# Antibody variants against a bacterial response regulatory domain-containing protein

The target was a bacterial response regulatory domain-containing protein: MNTALPILLIEDNPMDVDLTRRAFIRHNLAYPLEVLRDGQEALDFIAGRRAGEPVPSVILLDLKLPKVSGLDVLRAIRAHPDLGTVPVVVLTSSADDGDVHQAYKLGANSYILKSVDFEKFIDVARQIELYWTVLNTPGFSKRV

The starting binder was an antibody Fv: VH: QVQLQESGPGLVKPSQTLSLTCSFSGFSRSDLDPLVGWIRQPSGKGLEWLAYILSGDRKSYNPSLKSRLTISKDTSKNQVSLKITSVTAADTAVYFCARIFSYSDVYWGQGTLVTVSS VL: DIQMTQSTSSLSASVGDRVTITCRASQRINDKLAWYQQKPGKAVKLLIYYASSLASGVPSRFSGSGSGTDYTLTISSLQQEDFATYFCQQMRSGTQTFGQGTKLEIK

A model of the two together, with the target as the first chain:
């Protein structure tokens, strides 16, 4: 049984989703990947959560979503009592995208250039593993 | 080592259904569903994406053609098929399949000509 | 959908020439662009991915550049085997689109 918390991917491009899954498998990353395909699915997911539900280990968020923008999704994540501290990694095709700057102002933790280099997906995934090990240490969580 | 081969009828009459098959070999990770696309090129014109099939039997269709297209796969035969219903002369083209392993690792077949003519 | 335009349908050039082929997107595609080479009766060959990255086994005389909406493929010293049709493809959205192609012919 896989006990790892899922990675939540919010991405409308089915090819990007499929290639992300394949990259995780290629690098032996055994996290379950849950996918939401537009901004409204993301808002529905956020609104439908119950208190104390296990949170995703990280949220990978494409800012360019149909229906509801990724920036509005990020605002909703950061306002949520349980999801508000979950690491958010913005997926972008360009480092100079103005929306990436706004995402950092809204509390995004980092970004991945999804169109440039799959090695950067792997680096972020490894950082996720290290990051969750530190955050899931019992003494760390008691400080808040 | 990845080999793709399209096969099709060559000639189809208007209003009939066009059926195409893409056959694969050389997979080292065949326990994963193949990511395969279909593209066509009418004579003297550009390329037009038609459909692709993803992991978990998920499908994506060109919205302008969606009502006429069906993509499917048969993993036991290492094949992906495309059907186009109600063909007209506008469907005359060379039809390609392509296997996508990553954005840097894409393989196309050589294409098969289909002519729609009475 | 994102429209891809290759404004030049054909080019004439000689072996040894430097050739550039252009591709314009109707909106920003953030370097999610591939270049392909097509020869009659042969499988289409990937040359460039992510606008500027050279695919495996492709000669270094090929290069890609550009950003935003305007992209170019350059062949620095044209060889006999480079006479072909070249087309771009955007992969920014789930609905992929291609340029119309630019045929490179012997002068």
């Amino acid at each position: 049984m896989n006990t790892a918390l899922p990675i939540l991917l919010i991405e409308d491009n089915p090819m990007d989703v499929d290639l992300t899954r394949r990259a995780f498998i290629r690098h032996n990353l055994a996290y379950p990947l849950e996918v939401l395909r537009d901004g409204q699915e993301a808002l529905d997911f956020i609104a439908g959560r119950r208190a104390g539900e296990p949170v995703p280990s990280v949220i990978l968020l494409d800012l360019k979503l149909p229906k509801v923008s990724g920036l509005d999704v990020l605002r909703a994540i950061r306002a949520h009592p349980d999801l508000g501290t979950v690491p958010v990694v913005v997926l972008t095709s360009s480092a100079d995208d103005g929306d990436v700057h706004q995402a950092y102002k809204l509390g995004a933790n980092s970004y991945i250039l999804k169109s440039v280099d799959f090695e950067k997906f792997i680096d972020v995934a490894r950082q996720i593993e290290l990051y969750w090990t530190v955050l899931n240490t019992p003494g760390f969580s008691k400080r808040v | 080592q990845v080999q793709l081969q399209e096969s099709g009828p060559g000639l189809v009459k208007p209003s009939q259904t066009l059926s195409l098959t893409c056959s694969f070999s050389g997979f080292s990770r065949s326990d994963l569903d193949p990511l395969v696309g279909w593209i066509r090129q009418p004579s003297g014109k550009g390329l037009e994406w038609l459909a692709y099939i993803l992991s978990g039997d998920r499908k994506s269709y060109n919205p302008s053609l969606k009502s006429r297209l069906t993509i499917s796969k048969d993993t036991s035969k290492n094949q992906v098929s495309l059907k186009i219903t109600s063909v007209t002369a506008a469907d005359t083209a060379v039809y390609f399949c392509a296997r996508i392993f990553s954005y840097s690792d894409v393989y196309w077949g050589q294409g098969t000509l289909v002519t729609v003519s009475s | 959908d994102i429209q891809m335009t290759q404004s030049t349908s054909s080019l004439s050039a000689s072996v040894g020439d430097r050739v550039t082929i252009t591709c314009r997107a109707s909106q920003r595609i953030n370097d999610k662009l591939a270049w392909y080479q097509q020869k009659p009766g042969k499988a289409v060959k990937l040359l460039i991915y992510y606008a500027s990255s050279l695919a495996s086994g492709v000669p270094s005389r090929f290069s890609g550049s550009g950003s935003g909406t305007d992209y170019t493929l350059t062949i620095s010293s044209l060889q006999q085997e480079d006479f072909a049709t070249y087309f771009c493809q955007q992969m920014r959205s789930g609905t992929q689109t291609f340029g119309q192609g630019t045929k490179l012919e012997i002068k």

Binder residues carry the prefix H: (heavy chain) or L: (light chain), target residues carry none, and numbering is sequential along each chain. All structures and binding outcomes were computed, not measured.

The site centred on the target helix spanning Pro14 to Arg26. H:Leu35, H:Tyr52, H:Ile100 and H:Tyr103 surrounded Met15, while H:Ser55 hydrogen-bonded to Asp18. Asp16 received a hydrogen bond from H:Tyr103 and formed a salt bridge with L:Lys32. The light chain also reached the loops bearing Lys64 and Lys114.

## Trial 1: H:F101Y

H:F101Y, in CDR-H3, came out behind the starting design in the prediction. The phenylalanine had only grazed Leu19, and the variant could not be placed reliably. The added hydroxyl may have been poorly suited to nonpolar surroundings.

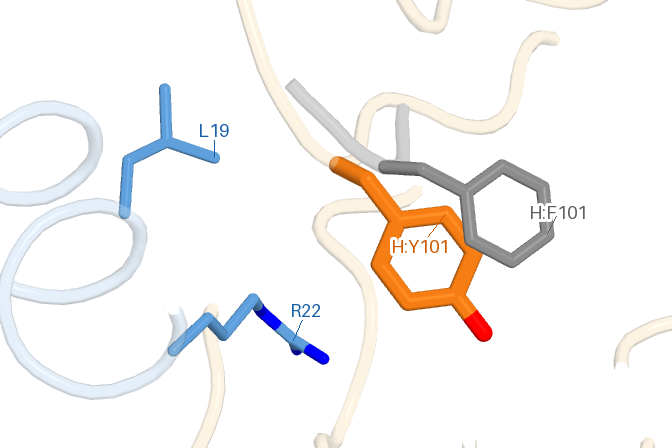
H:F101Y is overlaid on the earlier pose near Leu19 and Arg22, with the old side chain gray, the new one orange and target residues blue. Each close-up shows one of several predicted models, with close polar atoms joined by dashes; the discussion ignores those that don't recur across predictions.

## Trial 2: H:R29E

Predicted binding weakened with H:R29E, in CDR-H1. The arginine had made marginal contact with Arg26, so an acid might have seemed complementary. The variant gave no dependable pose, however, and the contacts did not explain the loss.

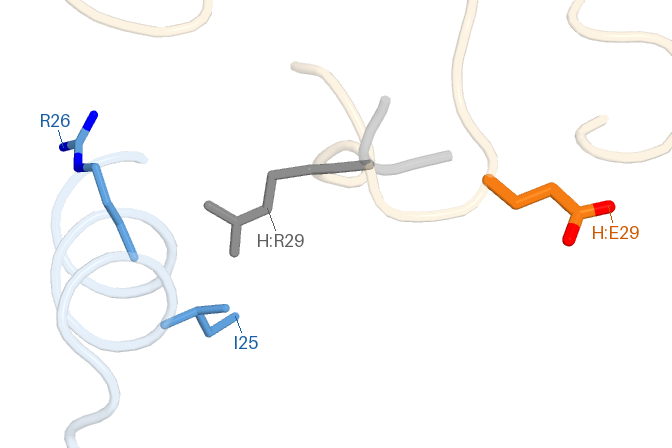
H:R29E is overlaid on the earlier pose beside Ile25 and Arg26.

## Trial 3: L:K32R/L:G94A

L:K32R/L:G94A fell behind the starting design in the prediction. In CDR-L1, L:Lys32 had paired with Asp16, while L:Gly94 in CDR-L3 had brushed Pro14. The new arrangement was uncertain. Arginine may have fitted the salt bridge poorly, or alanine may have restricted the loop.

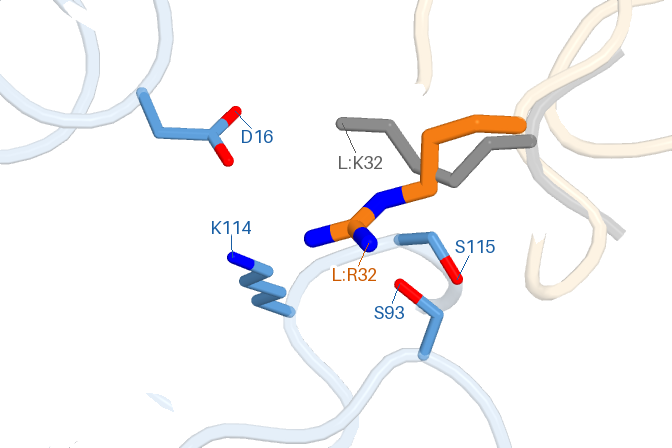
L:K32R is overlaid on the earlier pose among Asp16, Ser93, Lys114 and Ser115.

## Trial 4: L:M91F

L:M91F, in CDR-L3, strengthened predicted binding and was carried forward. Methionine had lightly touched Asn13 and Met15. Phenylalanine hydrogen-bonded to Asn13 through its backbone, and L:Tyr50 gained packing against target Ser93. Since the ring itself did not make the new bond, it probably helped by positioning the loop.

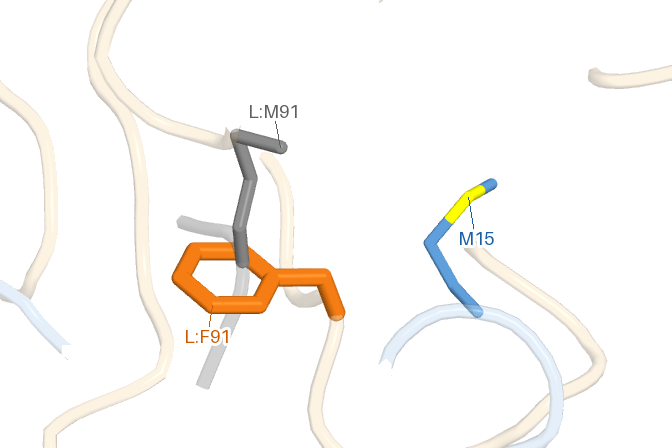
L:M91F is shown beside Met15.

## Trial 5: L:Y49N/L:Y50W

With L:Y49N/L:Y50W, predicted binding was weaker than for the best design so far. Framework residue L:Tyr49 had skimmed Ser115, and L:Tyr50 in CDR-L2 had rested against target Ser93, Lys114 and Ser115. No reliable pose emerged. Tryptophan may have crowded these loops, or asparagine may have removed support for CDR-L2.

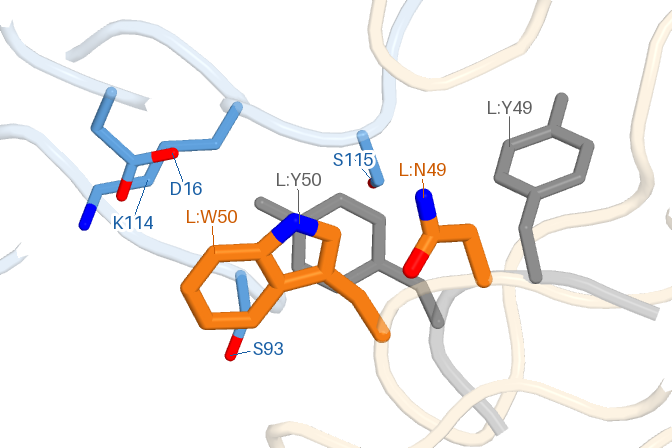
L:Y49N/L:Y50W is shown with Asp16, Ser93, Lys114 and Ser115.

## Trial 6: H:S55R/L:G94F

H:S55R/L:G94F came out far behind in the prediction. In CDR-H2, H:Ser55 had held Asp18 through both backbone and hydroxyl, while L:Gly94 lay at the edge of Pro14. Both edits replaced small residues with bulky ones, making crowding plausible, but the pose was uncertain and neither could be blamed alone.

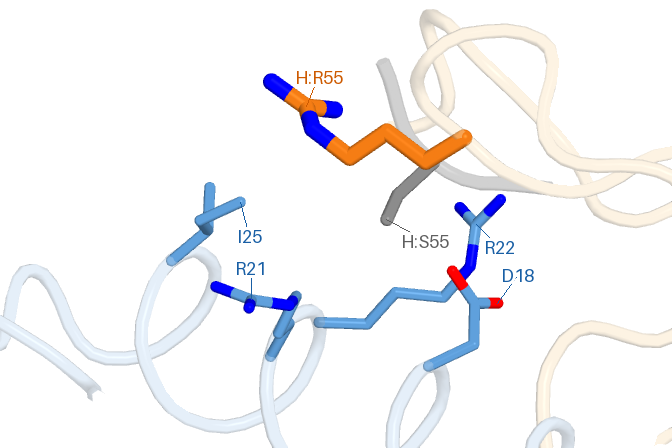
H:S55R is shown with Asp18, Arg21, Arg22 and Ile25.

## Trial 7: L:S93D

Predicted binding was weaker after L:S93D, in CDR-L3. Serine had grazed Asn13, and aspartate made only slight contact with Asp12, Asn13 and Pro14. H:Asp31 gained a salt bridge to Arg22 and L:Tyr50 a hydrogen bond to Asp16, but L:Arg92 lost its salt bridge to Asp12. A new negative charge near Asp12 may have disrupted that pairing.

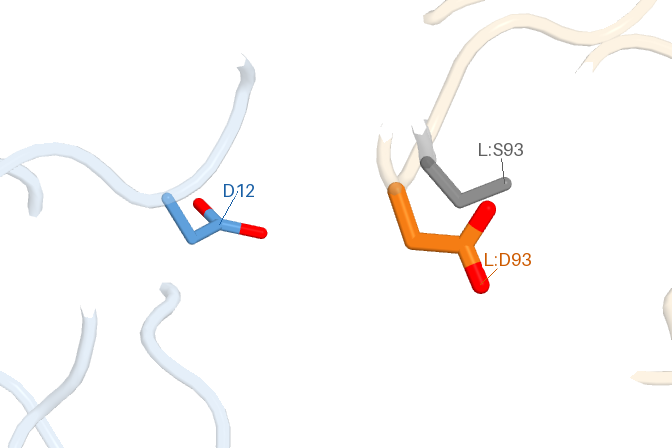
L:S93D is shown beside Asp12.

## Trial 8: H:L35P/H:S102D

H:L35P/H:S102D came out ahead in the prediction, and both edits joined L:M91F in the best design so far. In CDR-H1, proline kept leucine's contact with Met15 and exchanged Leu19 for Asp18. In CDR-H3, serine had scarcely reached Leu19 and Phe118, whereas aspartate lay against Asp117 and Phe118 and hydrogen-bonded to the Phe118 backbone. That bond may have offset the like charge of Asp117.

Contacts also shifted around Arg22, which gained packing from H:Leu32 and traded a hydrogen bond with the H:Asp33 backbone for one with the H:Phe101 backbone. This trial did not separate the two edits' contributions.

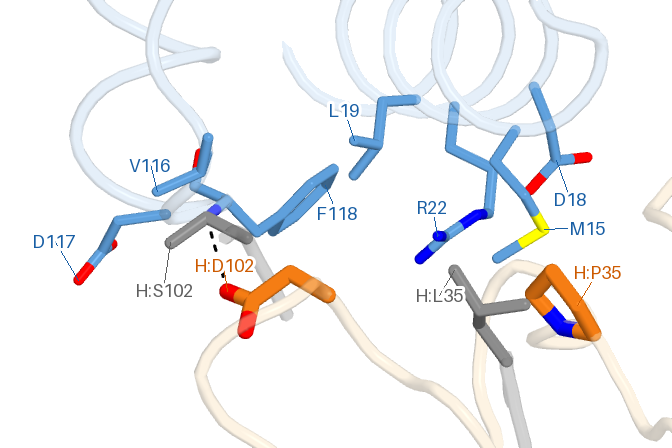
H:L35P/H:S102D is shown with Met15, Asp18, Leu19, Arg22, Asp117 and Phe118.

## Trial 9: L:S93I

L:S93I left predicted binding about level and was not retained. Isoleucine brushed Asp12 and Asn13, adding little to serine's faint contact. Tolerance of this larger side chain suggested that aspartate's earlier cost had come from charge rather than size.

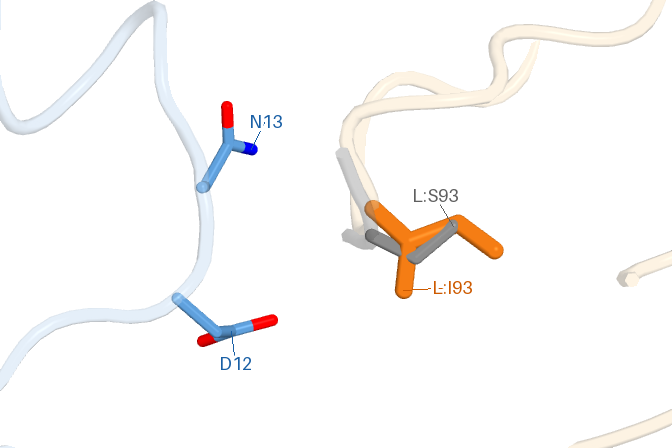
L:S93I is shown beside Asp12 and Asn13.

## Trial 10: H:R58D/L:N30Y

The prediction put H:R58D/L:N30Y behind the best design so far. In CDR-H2, H:Arg58 had packed against Arg21 despite their like charges, and the shorter aspartate hardly reached it. In CDR-L1, tyrosine turned a light touch on Lys64 into packing, but contacts from H:Leu32 to Arg22 and L:Phe91 to Val116 disappeared. Lost packing may have outweighed any relief of repulsion.

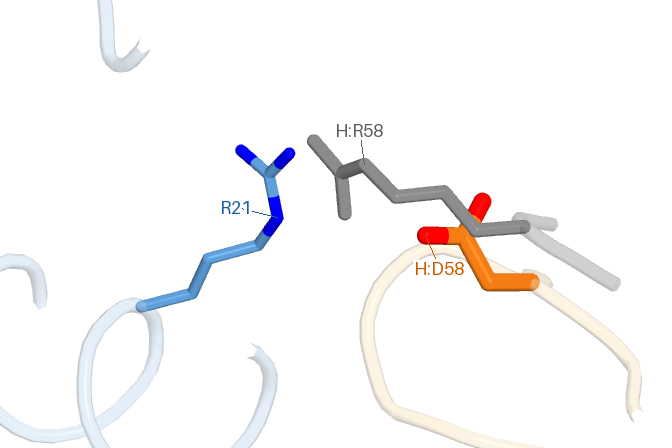
H:R58D is shown beside Arg21.

## Trial 11: H:D102N

H:D102N weakened predicted binding. Asparagine only skimmed Leu19, Val116 and Phe118, giving up aspartate's packing and its hydrogen bond to the Phe118 backbone. The backbone bond between H:Tyr103 and Val116 also vanished. Because the two side chains are similar in size, the result pointed to the carboxylate, a stronger acceptor for a backbone NH, as the useful feature.

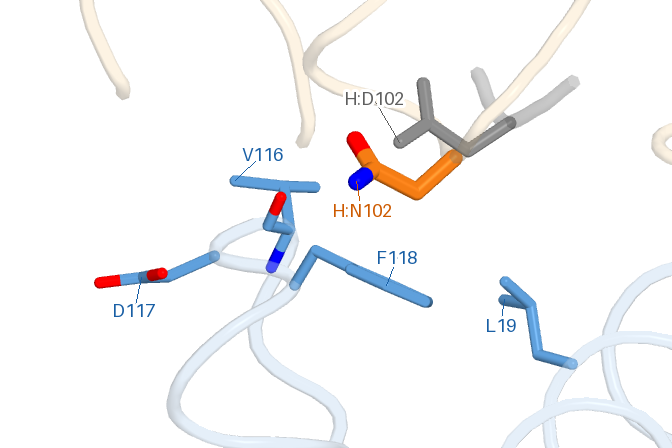
H:D102N is shown with Leu19, Val116, Asp117 and Phe118.

## Trial 12: H:D102S/L:F91T

Predicted binding was far weaker with H:D102S/L:F91T. Serine lost the hold on Asp117 and Phe118 and merely grazed Leu19. Threonine kept the backbone bond to Asn13 but lacked phenylalanine's packing against Val116. Heavy-chain packing on Arg21 and Arg22 was lost too, suggesting that the pair loosened the wider interface.

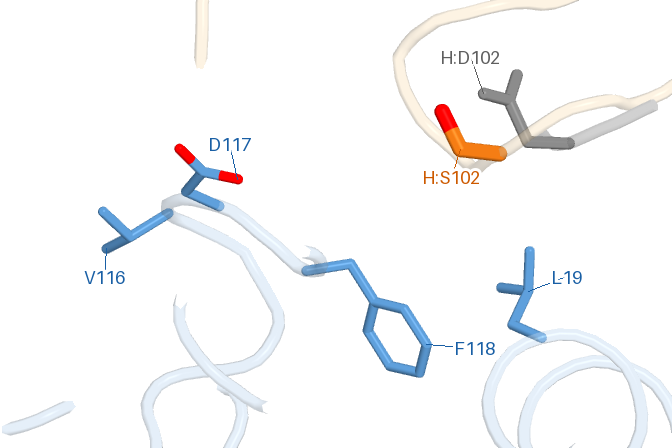
H:D102S is shown with Leu19, Val116, Asp117 and Phe118.

## Trial 13: L:N30D/L:D31I

L:N30D/L:D31I, in CDR-L1, moved ahead in the prediction, and both edits were kept. L:Asn30 had only brushed Lys64 and target Ser93, while L:Asp31 had no steady contact. The new L:Asp30 packed against Lys64 and hydrogen-bonded to Ser93, on which L:Ile31 also rested. Together they apparently anchored a loosely engaged loop, despite the like charge of nearby Asp97 and the loss of L:Phe91's packing on Val116.

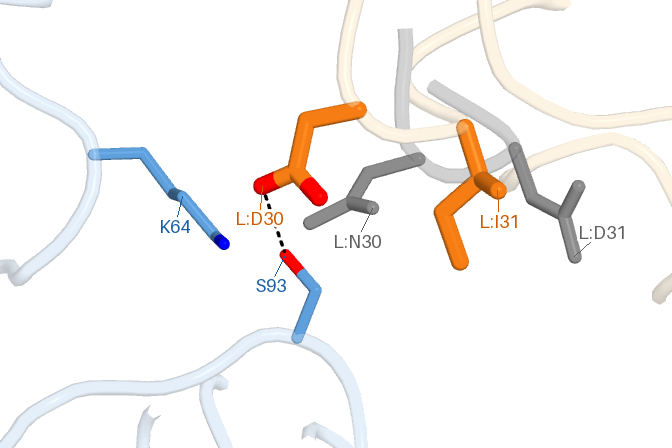
L:N30D/L:D31I is shown with Lys64 and Ser93.

## Trial 14: H:Y103F

H:Y103F, in CDR-H3, gave weaker predicted binding. Tyrosine had lain against Met15, Asp16 and Leu19 and hydrogen-bonded to Asp16. Phenylalanine packed on Met15 and Val116 but could not make that bond. The hydroxyl probably both engaged the acid and oriented the ring.

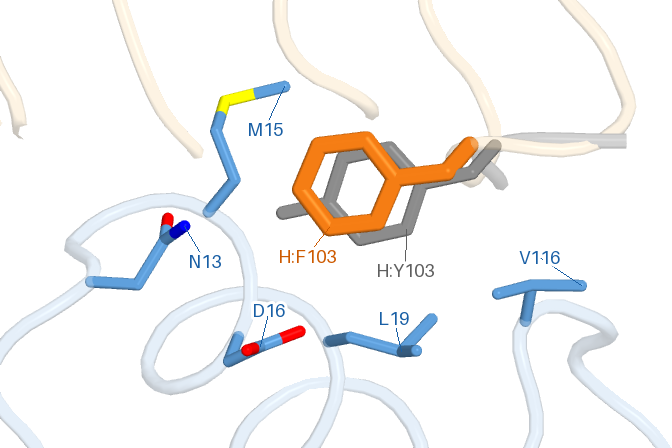
H:Y103F is shown with Asn13, Met15, Asp16, Leu19 and Val116.

## Trial 15: H:P35L/L:R92L

H:P35L/L:R92L came out behind the best design so far in the prediction. H:Leu35 retained Met15 but lost proline's contact with Asp18. In CDR-L3, L:Leu92 kept the backbone bond to Asn13 but lacked arginine's salt bridge to Asp12 and hydrogen bond to the Lys64 backbone. These polar losses were a plausible cause, though neither edit was tested alone.

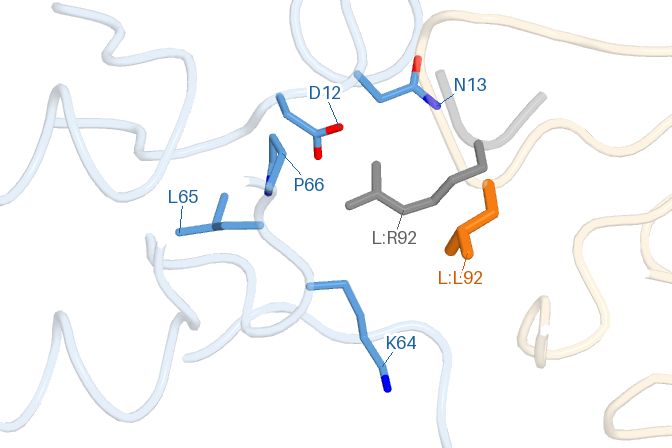
L:R92L is shown with Asp12, Asn13, Lys64, Leu65 and Pro66.

## The resulting design

The best design overall carried H:L35P/H:S102D/L:N30D/L:D31I/L:M91F: VH: QVQLQESGPGLVKPSQTLSLTCSFSGFSRSDLDPPVGWIRQPSGKGLEWLAYILSGDRKSYNPSLKSRLTISKDTSKNQVSLKITSVTAADTAVYFCARIFDYSDVYWGQGTLVTVSS VL: DIQMTQSTSSLSASVGDRVTITCRASQRIDIKLAWYQQKPGKAVKLLIYYASSLASGVPSRFSGSGSGTDYTLTISSLQQEDFATYFCQQFRSGTQTFGQGTKLEIK

Its predicted binding was far stronger than that of the starting design, and its interface was modelled with moderate confidence.

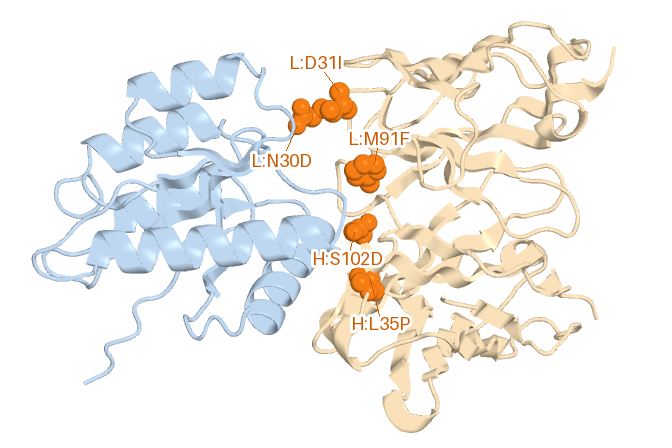
The whole complex is shown with the target pale blue, the binder pale orange and side chains that differ from the start as orange spheres.

## What the predictions favored

Along the helix, the predictions favored packing around Met15 from H:Pro35, H:Ile100 and H:Tyr103, combined with polar partners for the neighbouring acids: the H:Tyr103 hydroxyl and L:Lys32 for Asp16, and the small H:Ser55 and long, basic H:Arg58 for Asp18. Beyond it, they favored a carboxylate at H:102 for the Phe118 backbone, an aromatic ring at L:91, and arginine at L:92 for Asp12. Aspartate and isoleucine at L:30 and L:31 jointly suited target Lys64 and Ser93.

The predictions disfavored an acid at L:93, a hydroxyl on H:Phe101, and paired edits that enlarged H:Ser55, L:Gly94 or L:Tyr50. Nearby charge alone was a poor guide: variants that placed acids at H:29 or H:58, near target arginines, fell behind, whereas a hydrogen-bonded aspartate was preferred even beside Asp117.